# Fitting a minibinder to ribonuclease YwqJ

The binder covers a patch of loops and neighboring helices on ribonuclease YwqJ from Polystyrenella longa. This surface mixes tryptophan and proline rings with arginines, small polar side chains and exposed backbone.

The target sequence, possibly one domain of the protein, is: MGGLGAGSYNAPTRLTAADRLASRSMTRAEWQDFYRALRTEARQGAADIASLPARQRGPVVSAIIDSRTGATFSANNTLTIADNLHPVLQARLQSLLNTTDLAALRSNAGSLGRWVHSTPGAHAEINALNQALWARQNAGLPIDLNEFWMVNRWLTNTAPAAPRCGYCRPLTGGVNVLTD

The 72-residue starting binder is: MYLNEKEIFEVLKNKHPSVSDKAVKNLAEALTIGPGPYVEKDGKLYLVIEYPDGSSELRLLEFEEEDFSFYE

Structure prediction before any mutation:
């Protein structure tokens, strides 16, 4: 079971692509189309930022697909937490960082001591999931993170799998992440 | 023990001496806004994955030489 349902952080027991295929009663061709759509979205996300100076290209691209609607989204790392962070993600982030004031969190992100390189909540996987959550809510559909599928890849020519950071794992709890 | 940008550059450049300084520097800079932090062990670059409970794990971070062309 991807994302084990209870709580936002789960020990990494991952269903393989084959396990997901069996559990969802999809044909092999349907799963291959699904993974192709994720790879295409990730590649498009990388292409969209390729003209930026290197220091502005986050080193990771994330792509997510909504298995209910077929919609795909992508994002890269940003320096700050999105102003429009979805309430599901806000609540998870506030709980993980033990703060009730997200504005204060945004102002003090660089002072967390152990987060030398980026802010929890501003990574590519959170920015991509944020888009998918808003799309569900704006469509009037129930939010079920088990219905999202995600890849995260380093922004390089071979695009190897990029693991989620330790905070992104609970923040994306329930999402089917294929690249850990 | 956590690497700064210059130390990331040195690890990558030592492993890939034929890659241009510009590309290695640009990748090192991009990595500083990535998931980090990073450490060096036996000449190799590792991503440190730190969890909220205080535990951590290391993931080897290896790039092929063609990967650096994205950062030229």

All structures and binding effects described here are computed, and none is measured. Each round mutates the current lead, the best design so far, and is judged against it.

## Round 1

Problem: What does I49D, in the binder's second strand, do?

Solution: The predicted effect is negative. Ile49 rests against target Pro163 and Cys165. Aspartate keeps the Cys165 contact and hydrogen-bonds to the target's Gly166 backbone, but both it and binder Leu47 lose Pro163. The new bond probably cannot repay the lost packing and the cost of partly burying a charge.

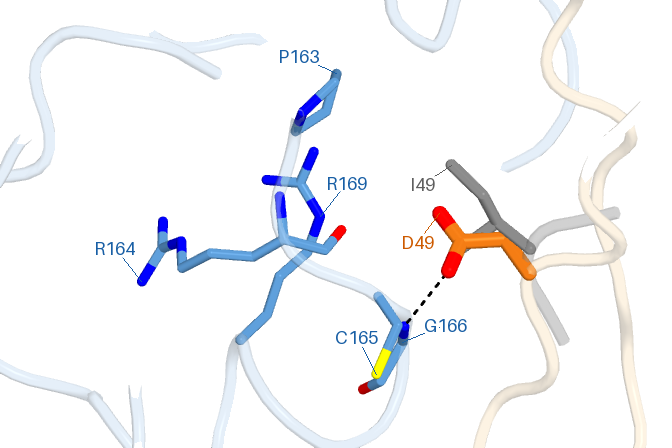
I49D near target Pro163, Cys165 and Gly166, with the old side chain gray, the new one orange and target residues blue. These views use one predicted model apiece and draw its polar contacts as dashes; the description keeps to bonds found in a majority of the models.

## Round 2

Problem: How does I33Y, in the second helix, fare?

Solution: It is computed to be neutral, so the lead stays. Isoleucine touches target Gly58 and Leu79. Tyrosine trades Gly58 for target Arg55 and adds a backbone hydrogen bond with target Asn77, while binder Tyr38 loses target His117. These gains and losses may cancel.

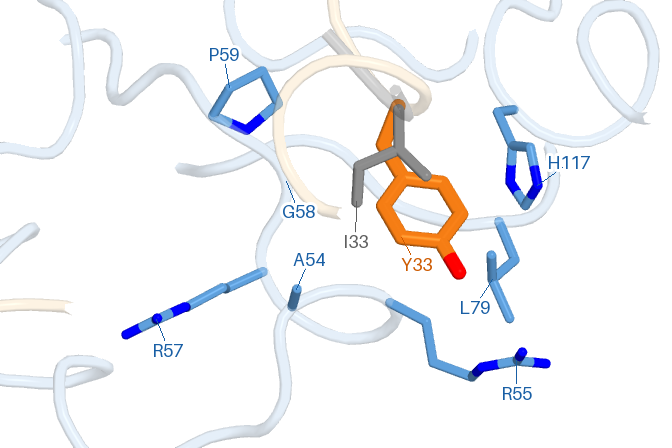
I33Y with target Arg55, Gly58, Leu79 and His117.

## Round 3

Problem: I49M puts a flexible, nonpolar side chain in the second strand. What follows?

Solution: The mutation is predicted to diminish binding and is dropped. Isoleucine's contacts with target Pro163 and Cys165 give way to an uncertain placement. Since aspartate also does poorly, the site may prefer a side chain that is both nonpolar and beta-branched, a shape suited to strands.

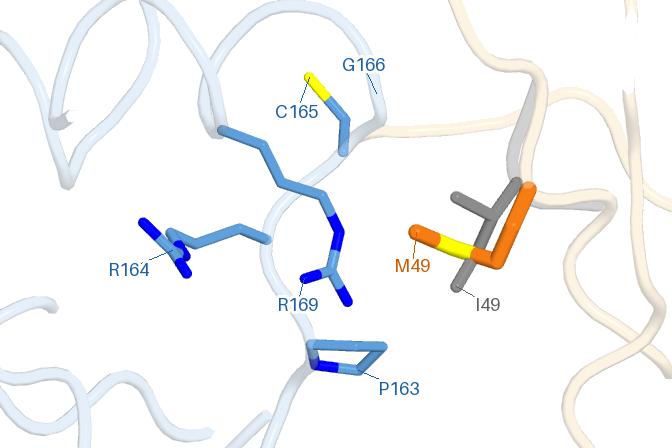
I49M beside target Pro163, Cys165 and Gly166.

## Round 4

Problem: What is the effect of L47Y, in the same strand?

Solution: It is predicted to boost binding, and Tyr47 joins the current lead. Like leucine, tyrosine lies against target Trp154 and Pro163, but it also reaches target Cys165 and hydrogen-bonds to its backbone. The ring plausibly preserves the nonpolar fit while bringing a hydroxyl within reach of a partner.

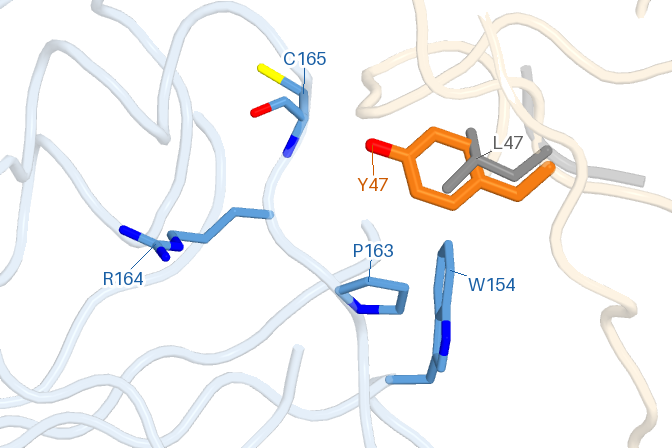
L47Y with target Trp154, Pro163 and Cys165.

## Round 5

Problem: What happens when P37K in a loop accompanies I49A and R59K in the strands?

Solution: The combination is computed to be strongly unfavorable. In the lead, Pro37 meets target His117, while Ile49 and Arg59 both meet target Pro163. The variant cannot be placed reliably. Alanine removes nonpolar bulk and lysine lacks proline's rigidity, but no single mutation can be blamed.

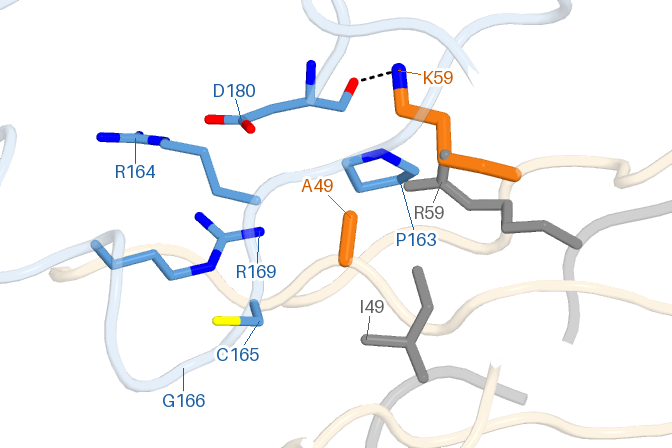
R59K and I49A near target Pro163, Cys165, Arg169 and Asp180.

## Round 6

Problem: How does the lead respond to A30I in the second helix, E50F in the second strand and E64Y in a loop?

Solution: The predicted effect is sharply negative. Beforehand, Ala30 grazes target Ala54, Gly58 and Pro59, Glu50 skims target Gly166 and Tyr167, and Glu64 touches target Thr158. Afterward, no dependable arrangement emerges. Crowding at binder position 30 is one possibility, though two negative charges also disappear.

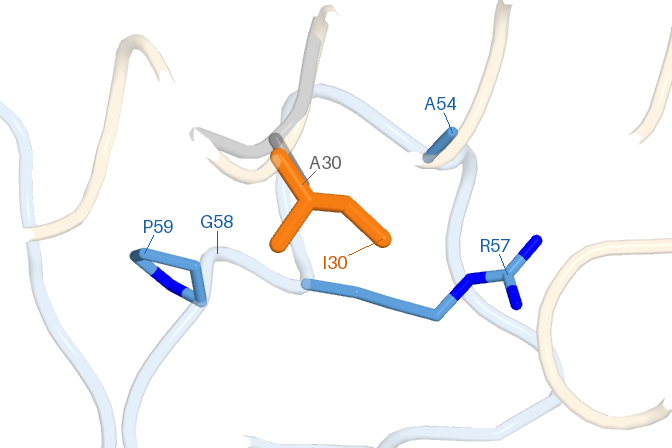
A30I, laid onto the earlier design's pose, near target Ala54, Gly58 and Pro59.

## Round 7

Problem: What comes of removing a charge from the second strand with E50Q?

Solution: The mutation is predicted to be harmless but brings no clear gain, so it is not kept. Glutamate only brushes target Gly166 and Tyr167, whereas glutamine leans on target Val116. This charge appears to matter little.

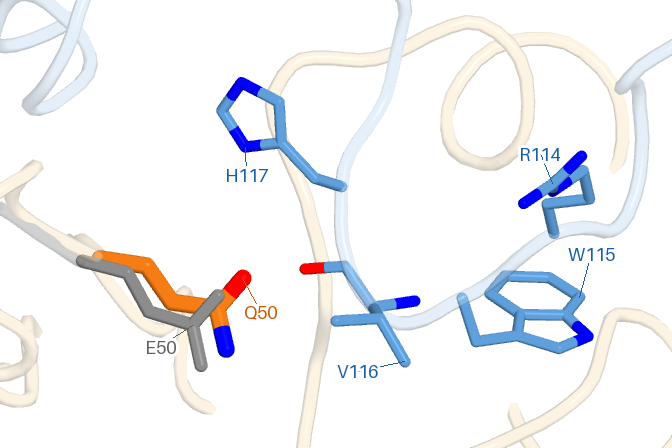
E50Q with target Arg114, Trp115, Val116 and His117.

## Round 8

Problem: What do the loop mutations P37M and E64Q do together with R59Y in the third strand?

Solution: They are predicted to diminish binding greatly. The original residues touch target His117, Thr158 and Pro163, respectively, and their replacements have no trustworthy placement. Removing binder Arg59 might ease repulsion from target Arg169, but any such benefit seems outweighed. The contacts do not reveal why.

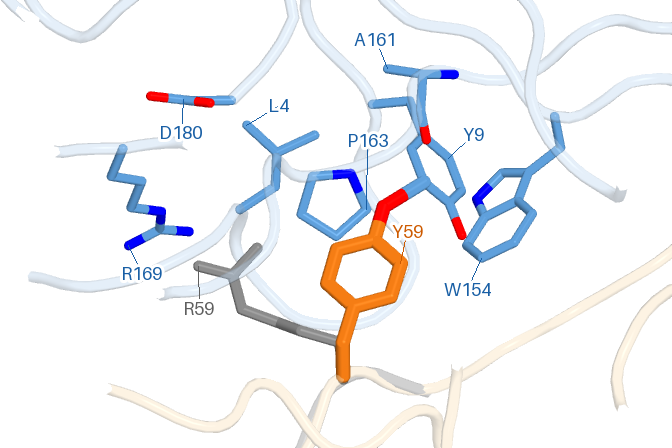
R59Y among target Trp154, Pro163, Arg169 and Asp180.

## Round 9

Problem: How does A30Y alone, in the second helix, affect the design?

Solution: It is computed to be highly unfavorable. Alanine's methyl group sits lightly against target Ala54, Gly58 and Pro59, and with tyrosine the binding geometry becomes uncertain. Light contact need not mean spare room: a tight space would fit both this result and round 6.

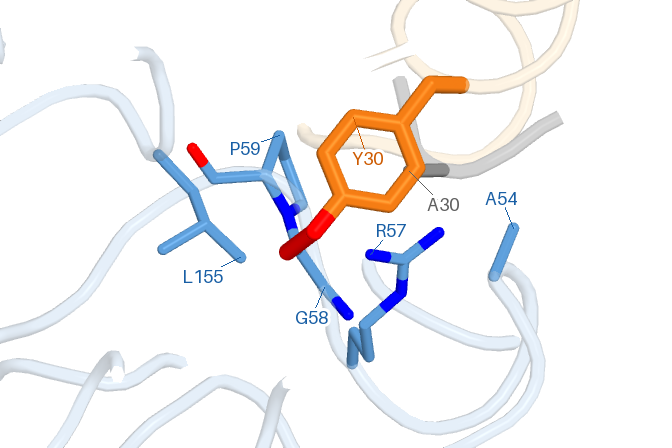
A30Y near target Ala54, Arg57, Gly58 and Pro59.

## Round 10

Problem: I33Y returns, now with E66I and F70W in the third helix. What is the result?

Solution: The predicted effect is positive, and all three enter the current lead. Tyr33 keeps target Arg55, exchanges Gly58 and Leu79 for Ala54, and makes a backbone hydrogen bond with Asn77. Binder Gly34 gains one with target Ser118.

Ile66 lies against target Asn157, giving up glutamate's backbone bond there and its Thr158 contact. Trp70 retains phenylalanine's packing with target Arg57, Leu155 and Thr156, adds Ala50 and Asn157, and shifts its backbone bond from Arg57 to Asn157. The larger ring may cover this surface better, although its contribution is not isolated.

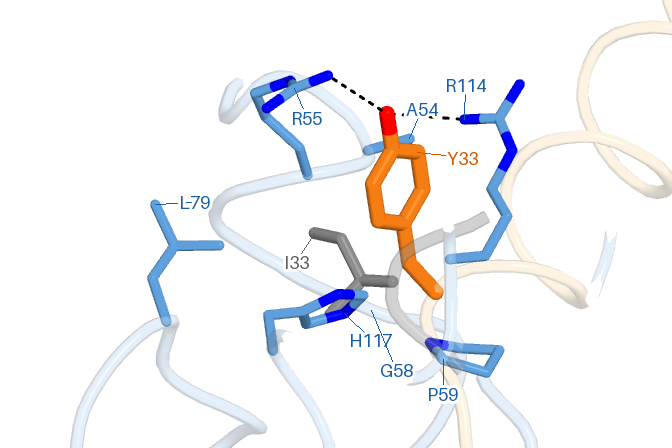
I33Y with target Ala54, Arg55, Gly58 and Leu79.

## Round 11

Problem: What does D67Y, also in the third helix, bring?

Solution: It is predicted to be very harmful. Asp67 hydrogen-bonds to target Thr156 and Thr158 and to the backbone of Asn157 and Thr158. The tyrosine variant has no well-defined position. A compact carboxylate can accept bonds from several directions, which a bulky phenol is unlikely to reproduce.

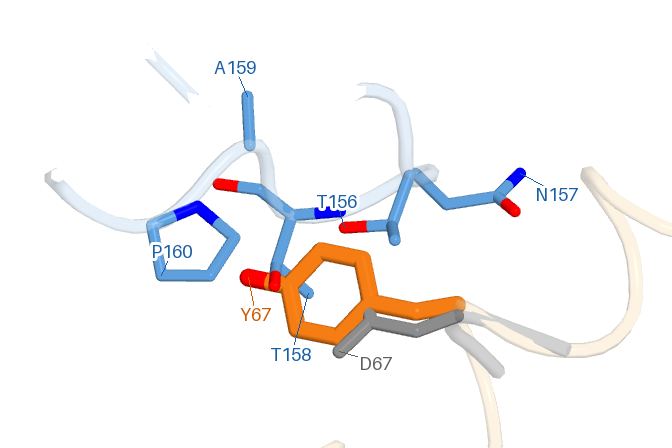
D67Y, laid onto the earlier design's pose, beside target Thr156, Asn157 and Thr158.

## Round 12

Problem: T32S removes a methyl group from the second helix. How does the design respond?

Solution: The predicted effect is strongly negative. Threonine makes glancing contact with target Trp115 and His117, and serine with target Arg114. Binder Tyr33 loses target Ala54, while binder Glu29 gains a salt bridge to target Arg55. These modest shifts do not explain so large a drop.

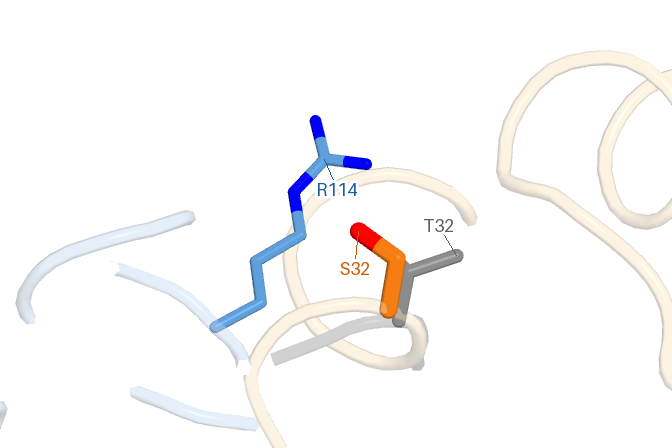
T32S beside target Arg114.

## Round 13

Problem: What happens with three loop mutations, Y2N, D53L and L61W?

Solution: Together they are computed to be very unfavorable. Tyr2 and Asp53 have no lasting target contact, Leu61 sits against target Trp154, and the variant's placement is unresolved. Tryptophan might overfill Leu61's space, or the other mutations might disturb the binder's fold.

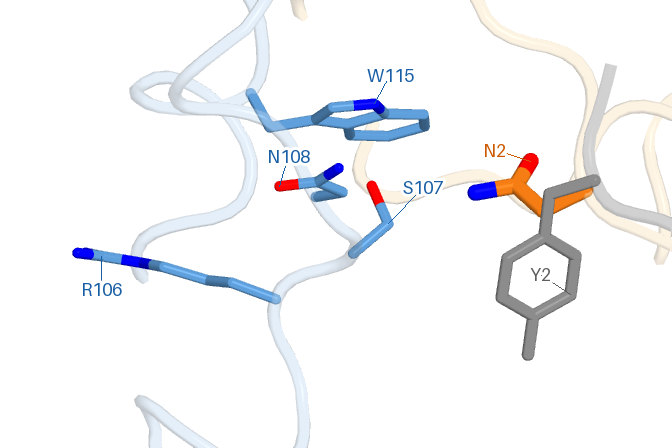
Y2N with target Arg106, Ser107, Asn108 and Trp115.

## Round 14

Problem: What if Y33I restores the second helix's original isoleucine?

Solution: The predicted effect is probably negative, so Tyr33 stays. Isoleucine regains target Gly58 and Leu79 but loses Ala54 and the Asn77 bond, and binder Gly34 loses its bond to target Ser118. Given the neutral result in round 2, any advantage of tyrosine may depend on the other retained mutations.

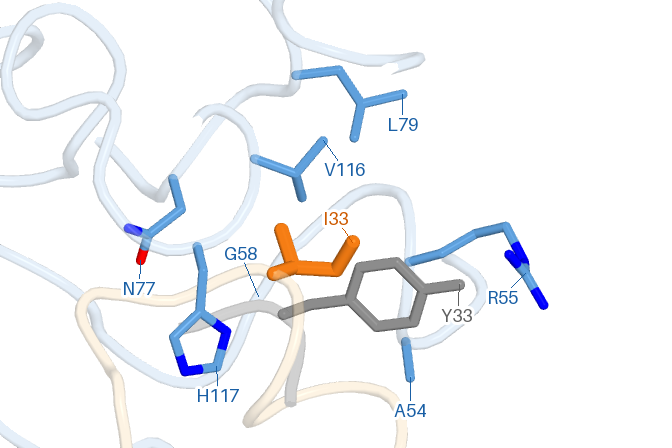
Y33I among target Ala54, Arg55, Gly58, Asn77 and Leu79.

## Round 15

Problem: How do L3F and G34I in loops fare with E5A in the first helix?

Solution: This set is predicted to diminish binding severely and is discarded. Leu3 and Glu5 have no consistent target partner, whereas Gly34 forms backbone hydrogen bonds with target Trp115 and Ser118. No reliable complex emerges for the variant. Isoleucine may not fit where glycine does, though that mutation is not tested alone.

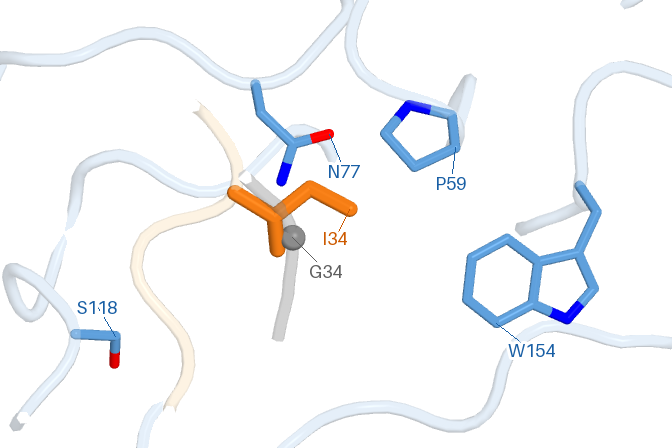
G34I near target Pro59, Asn77, Ser118 and Trp154.

## What the target wants

The best design carries I33Y, L47Y, E66I and F70W, and is computed to be far more favorable than the start.

Its sequence is: MYLNEKEIFEVLKNKHPSVSDKAVKNLAEALTYGPGPYVEKDGKLYYVIEYPDGSSELRLLEFEEIDFSWYE

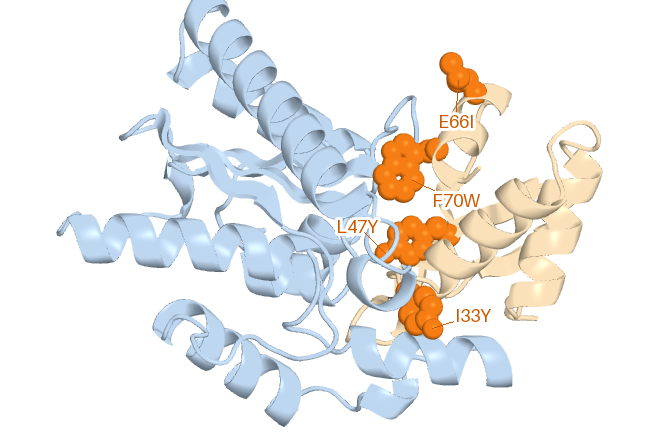
The final complex, with the target pale blue, the binder pale orange and the mutated side chains as orange spheres.

The predictions favor nonpolar cover over target Trp154, Pro163 and Cys165. Binder Leu31, Pro35, Leu61 and Phe63 surround the tryptophan, branched Ile49 meets the proline and cysteine, and Tyr47 spans the patch while bonding to its backbone.

Along the target loop from Leu155 to Thr158, they favor a compact hydrogen-bond acceptor, binder Asp67, accompanied by aromatic Trp70 and Tyr71. In and just after the binder's second helix, the preferred pattern is small Ala30, Thr32, probably Tyr33 and, less certainly, Gly34. Binder position 50 accepts glutamate or glutamine.

The predictions argue against bulky rings at binder positions 30 and 67, serine at 32, and aspartate or methionine at 49. Replacing binder Pro37, Arg59 or Leu61 also deserves caution, although that evidence comes only from combined mutations.